Biochemist: A single tryptophan sits among the prolines, tyrosines and charged residues of this site on a bacterial abasic site processing protein. The target sequence is: MCGRFTLTQSAEAIAEAFDLDEVPRFVPGYNIAPTQPVPTIRASKTSGREFDYLYWGLIPSWSKDPTIGARMINARAETVTEKPSFRTAFKRRRCLIVADGFYEWQKLGSKKQPYYFQLKDHQIFGFAGLWEHWHSPEGDEIQSCTILTTAANELMRSVHDRMPVILHPQDYDLWLDPTIQANERLHSLLRPYPDAEMHAYPVSTRVNSPQNDSPDCIAPLEQASVD

The starting minibinder is: EEDAEEMVERLEAMRRQIARMARANAGSDSDEVAEQLRRFFSMLVYLVRRLLSRFPNLNSRRARRALRRLRRKVRRLRREVRRYIRRRRRRQ

Computed backbone of the complex, before any changes:
């Protein structure tokens, strides 16, 4: 399950990475967890791309209970076109979740060792995501999202058997365009990111508590022990 | 009861994130930022009310105290968000 990530770079870097018309207003995060607002990109109705915050935990539009979203933080690429919670969003409401790294825990017997994964040169990237809008009985709107997952690549496999789908920049327009509903073209994008273009290192178990939101969370464990 | 403590912790994390968003955007008059803050604050209030409606079923004093603390902090956050929105309107 892909449940923790980071976005630590500048707003200007985000605008550049996604060709945004305006520099976004965002809050850096070293330990972004589910069930809170997370940074996203969607196609704009009027021009290009728009940056927004969506609730991480997809709430199906037909749901009577919005708390179900806490269980909908990931969607498996292999079944996304069939699952009732995701199939309509897959056709019509795709997004990018903006990140520059993510965590996964390696099971070591009774212990778990967190690892931090990033693209080479700590590039900003987009997770493939889906979004939904949900209305309460009182008329309040909640917009929510989920991160697509796929089978782990070679780098990830020693840590976990699943990884988030990371899209390449040349695929962003195809993924974001709500008028494209060709399942086969879209699904072909949901592949493991090349392991040769990523790296990972162990980090402190401080990241286990989501309240710890500081640069220490991404510090390499060996660097922390040098002192 | 364990589920309730997790729900309170998640809502507190959401409250903290919204508070950080409000502070980071202090002095901004962006309509988009104001709408984001309003939406997420409304969602937080809605979810807290859902949890409170289950209050008579909570057996844990720890969970009940944590929920009361969260409610106080949500009221404080409401004032911060409202001040942001009022400044934006005056500058129009």
């Amino acid at each position: 399950m892909c449940g923790r990530f980071t976005l630590t770079q500048s707003a200007e870097a985000i605008a550049e990475a996604f060709d945004l018309d305006e520099v976004p207003r965002f809050v850096p995060g070293y330990n972004i967890a589910p069930t809170q607002p997370v940074p996203t990109i969607r196609a704009s109705k009027t021009s290009g791309r728009e940056f927004d915050y969506l609730y991480w935990g997809l709430i199906p539009s037909w749901s009577k209970d919005p708390t179900i979203g806490a269980r909908m933080i990931n969607a498996r690429a292999e079944t996304v076109t069939e699952k009732p919670s995701f199939r309509t969003a897959f056709k019509r409401r795709r997004c990018l979740i903006v990140a520059d790294g993510f965590y996964e825990w390696q099971k070591l017997g009774s212990k778990k060792q967190p690892y931090y994964f990033q693209l080479k040169d700590h590039q900003i990237f987009g997770f493939a995501g889906l979004w939904e809008h949900w209305h309460s009985p009182e008329g309040d709107e909640i917009q929510s999202c989920t991160i697509l997952t796929t089978a782990a690549n070679e780098l990830m496999r020693s840590v976990h058997d699943r990884m988030p789908v990371i899209l390449h920049p040349q695929d962003y327009d195809l993924w974001l365009d709500p008028t494209i509903q060709a399942n086969e073209r879209l699904h072909s994008l949901l592949r493991p990111y090349p392991d040769a273009e990523m790296h990972a290192y162990p980090v402190s178990t401080r990241v286990n508590s989501p309240q710890n939101d500081s640069p220490d969370c991404i510090a390499p464990l060996e660097q922390a022990s040098v002192d | 009861e364990e589920d309730a403590e997790e729900m309170v912790e998640r809502l507190e994390a959401m409250r903290r994130q919204i508070a950080r968003m409000a502070r980071a955007n202090a002095g901004s008059d962006s309509d988009e930022v104001a709408e984001q803050l309003r939406r997420f604050f409304s969602m937080l209030v809605y979810l807290v009310r859902r949890l409170l409606s289950r209050f008579p079923n909570l057996n844990s004093r720890r969970a009940r105290r944590a929920l009361r603390r969260l409610r106080r902090k949500v009221r404080r956050l409401r004032r911060e968000v409202r001040r942001y929105i009022r400044r934006r309107r005056r500058r129009q």

Structural biologist: That tryptophan is target Trp134, against which binder Tyr46 packs. The binder's first two helices form the interface. Every structure and binding effect here is computed, and none is measured. Each step mutates the parent, the best design so far.

Biochemist: What happens with R20E, M21L and L37I?

Structural biologist: Predicted binding is unchanged, so the parent stays. Glu20 gives up arginine's salt bridge with target Asp213 and rests on target Val27. Leu21 keeps methionine's packing on target Pro37 and Tyr53 but loses Val27, and binder position 37 has no steady contact either way. Small gains elsewhere may offset the losses.

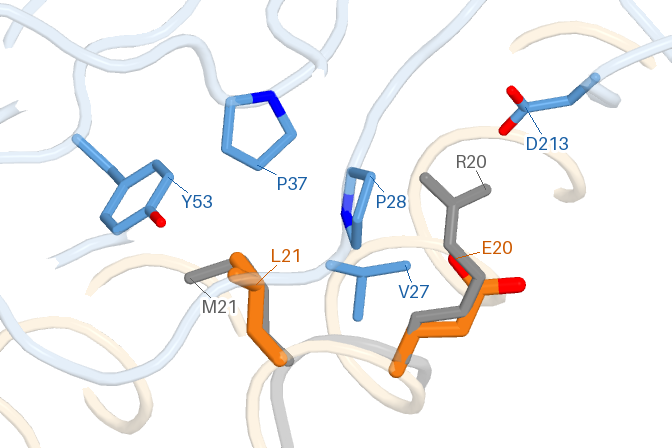
M21L and R20E near target Val27, Pro37, Tyr53 and Asp213, with old side chains gray, new ones orange and target residues blue. Dashes in these pictures mark polar contacts in a single prediction; the text counts only contacts that most of the models share.

Biochemist: And A13R, R20P and F40L?

Structural biologist: They are predicted to impair binding severely. No reliable pose emerges, so there are no new contacts to read. Proline lacks the backbone NH that a helix needs, making Pro20 in the first helix a suspect, though the three mutations arrive together.

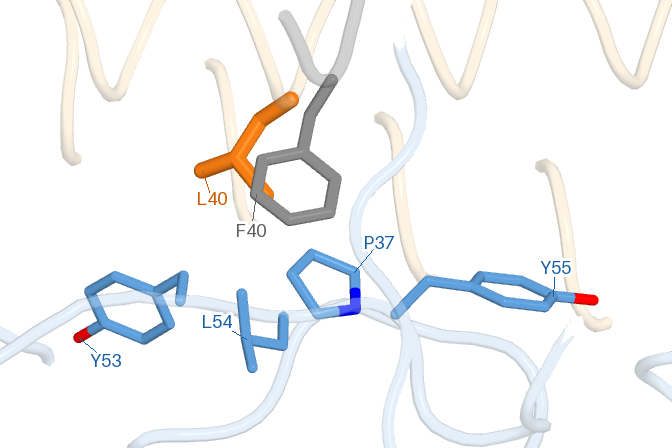
F40L with target Pro37, Tyr53, Leu54 and Tyr55.

Biochemist: How about A13H with F40Y?

Structural biologist: Predicted binding stays about level, and neither is kept. His13 reaches target Pro210, where alanine only grazed target Gln36. Tyr40 still packs on target Pro37 and Tyr53 and adds a hydrogen bond to the Tyr53 backbone, but loses phenylalanine's contacts with target Leu54 and Tyr55.

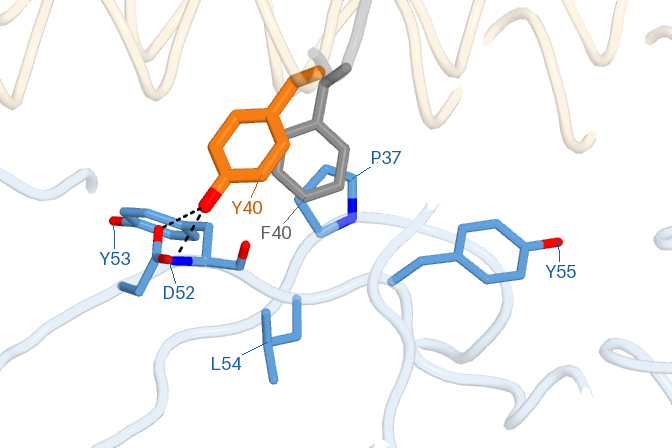
F40Y with target Pro37, Tyr53, Leu54 and Tyr55.

Biochemist: What do E9D, R10K and R39H do?

Structural biologist: They are expected to reduce affinity sharply. Binder position 9 has no steady contact before or after. Lys10 keeps arginine's packing on target Thr35 but not Ala70. His39, shorter and mostly uncharged, loses the salt bridge with target Asp52 and lies against target Glu141. Either arginine replacement could be responsible.

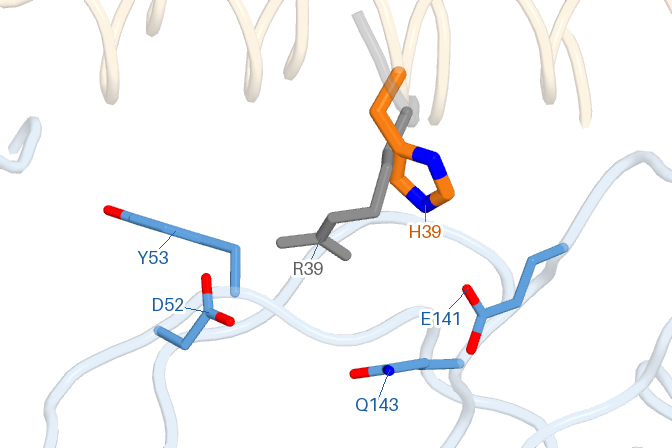
R39H with target Asp52 and Glu141.

Biochemist: And R20K with R39K?

Structural biologist: Predicted binding is essentially unchanged, and the parent remains. Lys39 preserves the salt bridge with target Asp52. Lys20 preserves the one with target Asp213, also packing on target Val27 and hydrogen bonding to the backbone of target Pro28. A long, positive side chain seems sufficient at both positions.

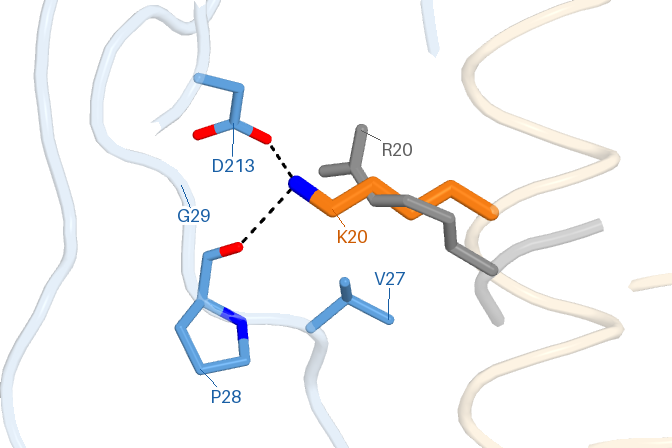
R20K with target Val27, Pro28 and Asp213.

Biochemist: What about R10F, R39F and M43Q?

Structural biologist: That design is a far poorer predicted binder, and it finds no dependable pose. The mutations remove the arginines facing target Thr35 and Asp52, and put a polar amide where methionine packed on target Tyr55 and Ile142. Their effects cannot be separated.

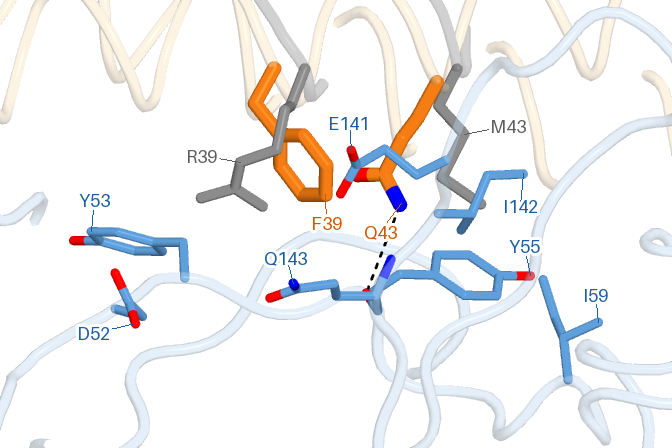
R39F and M43Q with target Asp52, Tyr55 and Ile142.

Biochemist: How do E9N, R10V and L47Q fare?

Structural biologist: Predicted binding is greatly reduced. Asn9, like the glutamate, makes no steady contact. The short Val10 retains target Thr35 but loses Ala70. Leu47 packed on target Pro66, whereas Gln47 only brushes it and target Tyr55 and Thr67. Lost reach at 10 and lost nonpolar packing at 47 are both plausible causes.

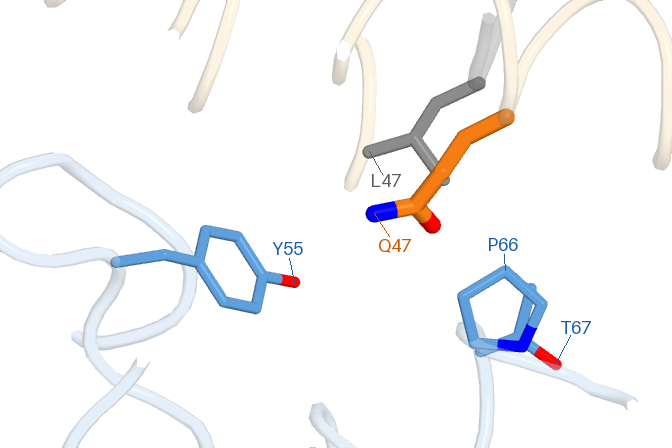
L47Q with target Tyr55, Pro66 and Thr67.

Biochemist: And M14V, Q17M and R39Y?

Structural biologist: The mutant is predicted to bind much more weakly. Val14 hardly reaches target Tyr55, on which methionine packed. Met17 adds target Val27 to glutamine's Pro37 contact, but binder Met21 slips off target Pro37 and Tyr53. Tyr39 packs on target Ile142 and hydrogen bonds to the target Gln143 backbone, yet the Asp52 salt bridge is gone. The new contacts apparently cannot replace the old.

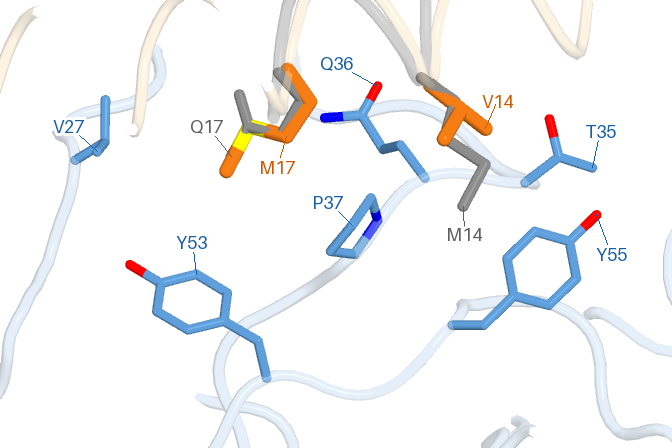
Q17M and M14V with target Val27, Pro37, Tyr53 and Tyr55.

Biochemist: What comes of A13R with A63L?

Structural biologist: Predicted binding is improved, and this becomes the parent. Arg13 extends well beyond alanine, packing on target Ala33 and Gln36 and hydrogen bonding to target Thr35 and the Pro34 backbone. Position 63, in the binder's third helix, makes no steady target contact as either residue. Arg13 is the likelier source of the gain, though it is not isolated.

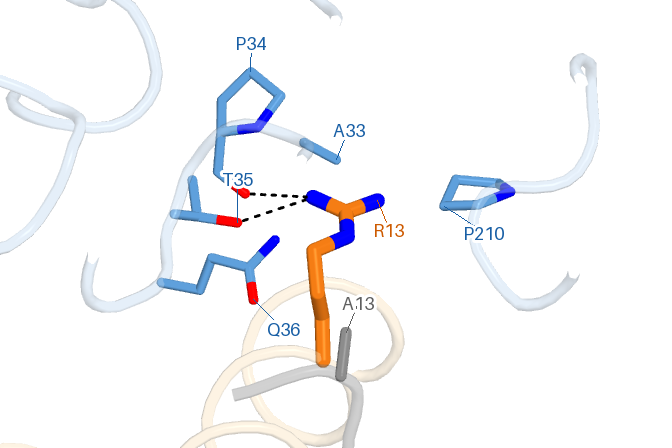
A13R with target Ala33, Pro34, Thr35 and Gln36.

Biochemist: And Q17Y with R39F?

Structural biologist: Predicted binding is drastically reduced, with no trustworthy pose. Gln17 had packed on target Gln36 and Pro37, and Arg39 had paired with target Asp52. Every design so far without a positive residue at 39 has done badly, which points to Phe39 without clearing Tyr17.

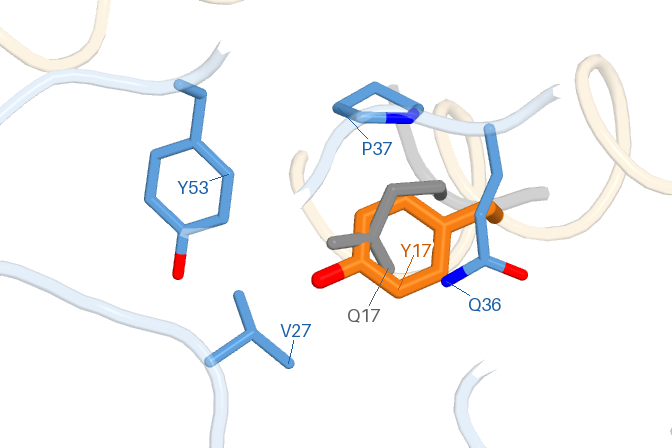
Q17Y with target Gln36, Pro37 and Tyr53.

Biochemist: What about V8I, Q17F and E32R?

Structural biologist: Together they are expected to enhance affinity, and all three carry forward. Phe17 trades glutamine's contact with target Gln36 for Tyr53 while keeping Pro37, and an aromatic ring suits those two ring-shaped side chains. Arg32 only skims target Phe51, but it replaces a negative charge that started out near target Glu22. Position 8 has no steady contact. Some neighboring packing is lost, including binder Met21 on target Pro37. Phe17, Arg32 or both may supply the benefit.

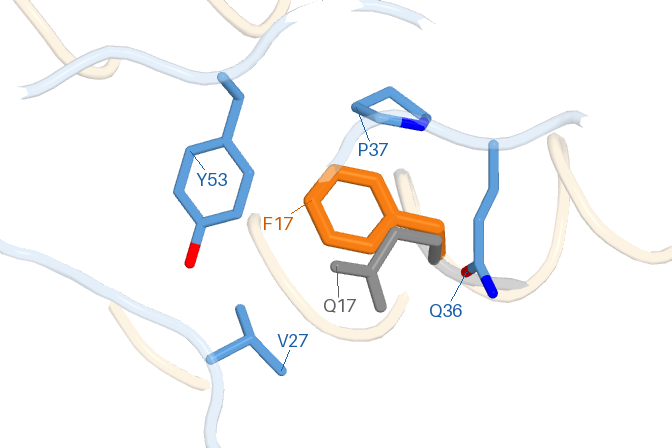
Q17F with target Gln36, Pro37 and Tyr53.

Biochemist: How do R20M, S28Q and L47Y compare?

Structural biologist: They give a poorer predicted binder and are dropped. Met20 exchanges the salt bridge with target Asp213 for packing on target Val27. Gln28, in a binder loop, packs on target Arg25, which serine grazed, and Tyr47 adds target Ile142 to leucine's Pro66 contact. Glu20 lost the same bridge without a net penalty, so the contacts leave this decline unexplained.

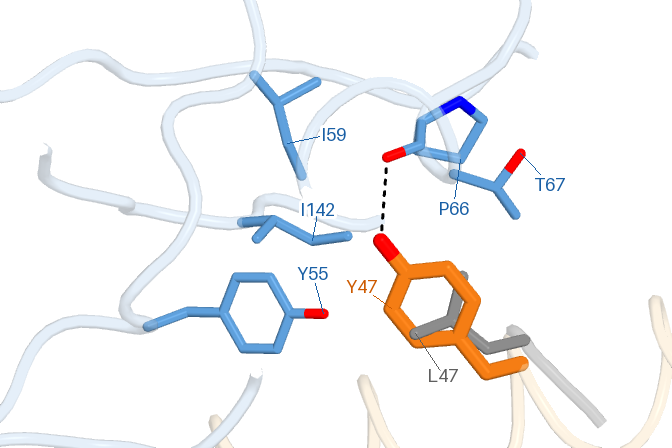
L47Y with target Pro66 and Ile142.

Biochemist: And R10D by itself?

Structural biologist: It is predicted to impair binding greatly. Arginine packed on target Thr35 and Ala70, whereas Asp10 holds no steady contact, and the binder adopts a different pose. This isolates position 10. Since lysine, valine and phenylalanine also appeared in poor designs, I infer that arginine's reach and guanidinium group may matter beyond charge alone.

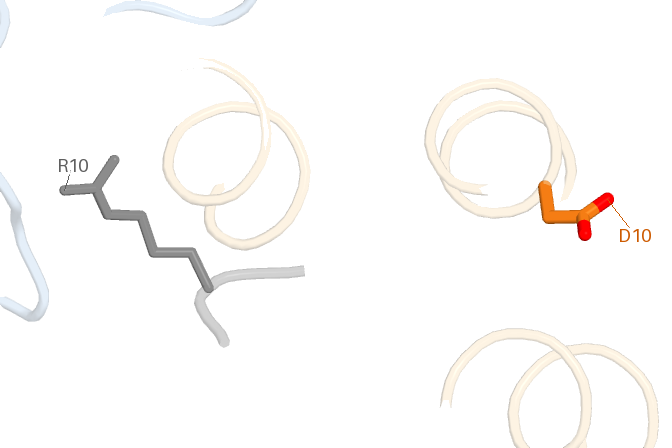
R10D, with the old binder laid onto the new pose and no target residue close enough to draw.

Biochemist: What does R13M do?

Structural biologist: It leaves predicted binding about where it was, so Arg13 stays. Met13 loses the hydrogen bonds to target Pro34 and Thr35 but packs on target Gln36, Pro210 and Gln211, while binder Arg10 shifts to hydrogen bond with the Pro34 backbone. Arg13's hydrogen bonds thus look replaceable. A long, flexible side chain may be what helps, which also fits the lack of gain with histidine.

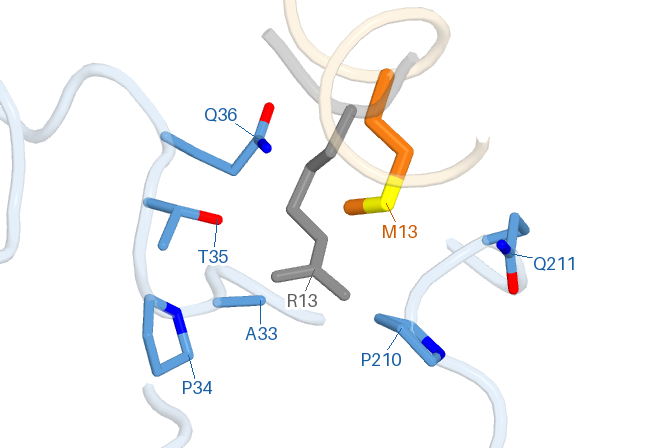
R13M with target Pro34, Thr35, Gln36, Pro210 and Gln211.

Biochemist: And F40L alone?

Structural biologist: It is predicted to bind more tightly, and it is kept. Leucine packs on target Pro37 and Tyr53 just as phenylalanine did. Binder Arg10 and Met14 gain backbone hydrogen bonds with target Gln36, while Arg10 leaves target Ala70 and Arg13 moves from target Ala33 and Pro34 toward Pro210. Perhaps the smaller side chain lets the first helix settle differently, now that Phe17 shares the same patch. With A13R and F40L both in an improved design, R20P looks the likeliest cause of their earlier failure.

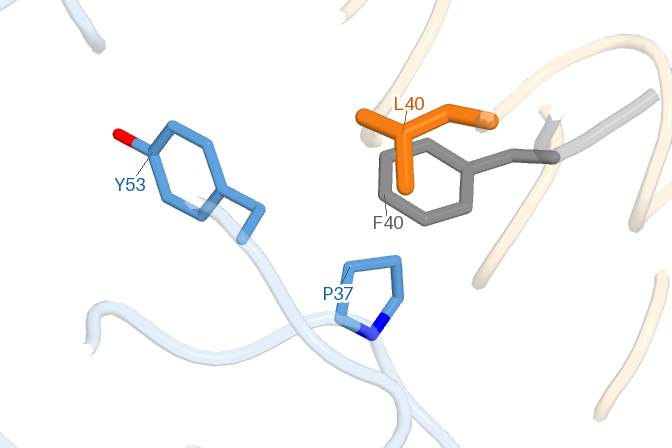
F40L with target Pro37 and Tyr53.

Biochemist: Which design is best overall?

Structural biologist: That one, carrying V8I, A13R, Q17F, E32R, F40L and A63L. It is a far better predicted binder than the start, with a confidently modelled interface. Its sequence is: EEDAEEMIERLERMRRFIARMARANAGSDSDRVAEQLRRLFSMLVYLVRRLLSRFPNLNSRRLRRALRRLRRKVRRLRREVRRYIRRRRRRQ

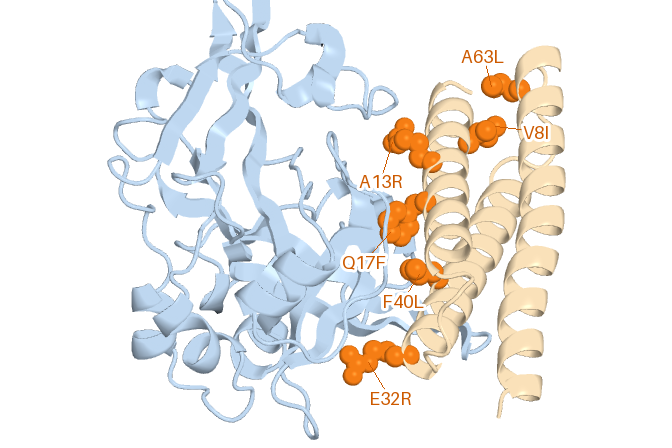
The final complex, with the target pale blue, the binder pale orange and side chains that differ from the start as orange spheres.

Biochemist: So what does this target want from a binder?

Structural biologist: The predictions favor nonpolar packing across target Pro37, Tyr53 and Tyr55, supplied by binder Met14, Phe17, Met21, Leu40 and Met43. Leucine is preferred to phenylalanine at 40, at least alongside Phe17. Binder Tyr46, never varied, covers target Pro66 and Trp134, and Leu47 meets target Ile142.

Around that core, they favor arginine at binder position 10 by target Thr35, a long side chain at 13, and arginine or lysine at 39 for target Asp52. Binder Arg20, Arg32, Arg49 and Arg50 pair with target Asp213, Asp21, Asp140 and Asp65 respectively, although the bridge from 20 seems dispensable.

The clearest thing to avoid is aspartate at binder position 10. On the weaker evidence of combined mutations, the predictions also disfavor other replacements there, proline in the first helix, uncharged rings at 39, valine at 14 and glutamine at 43 or 47.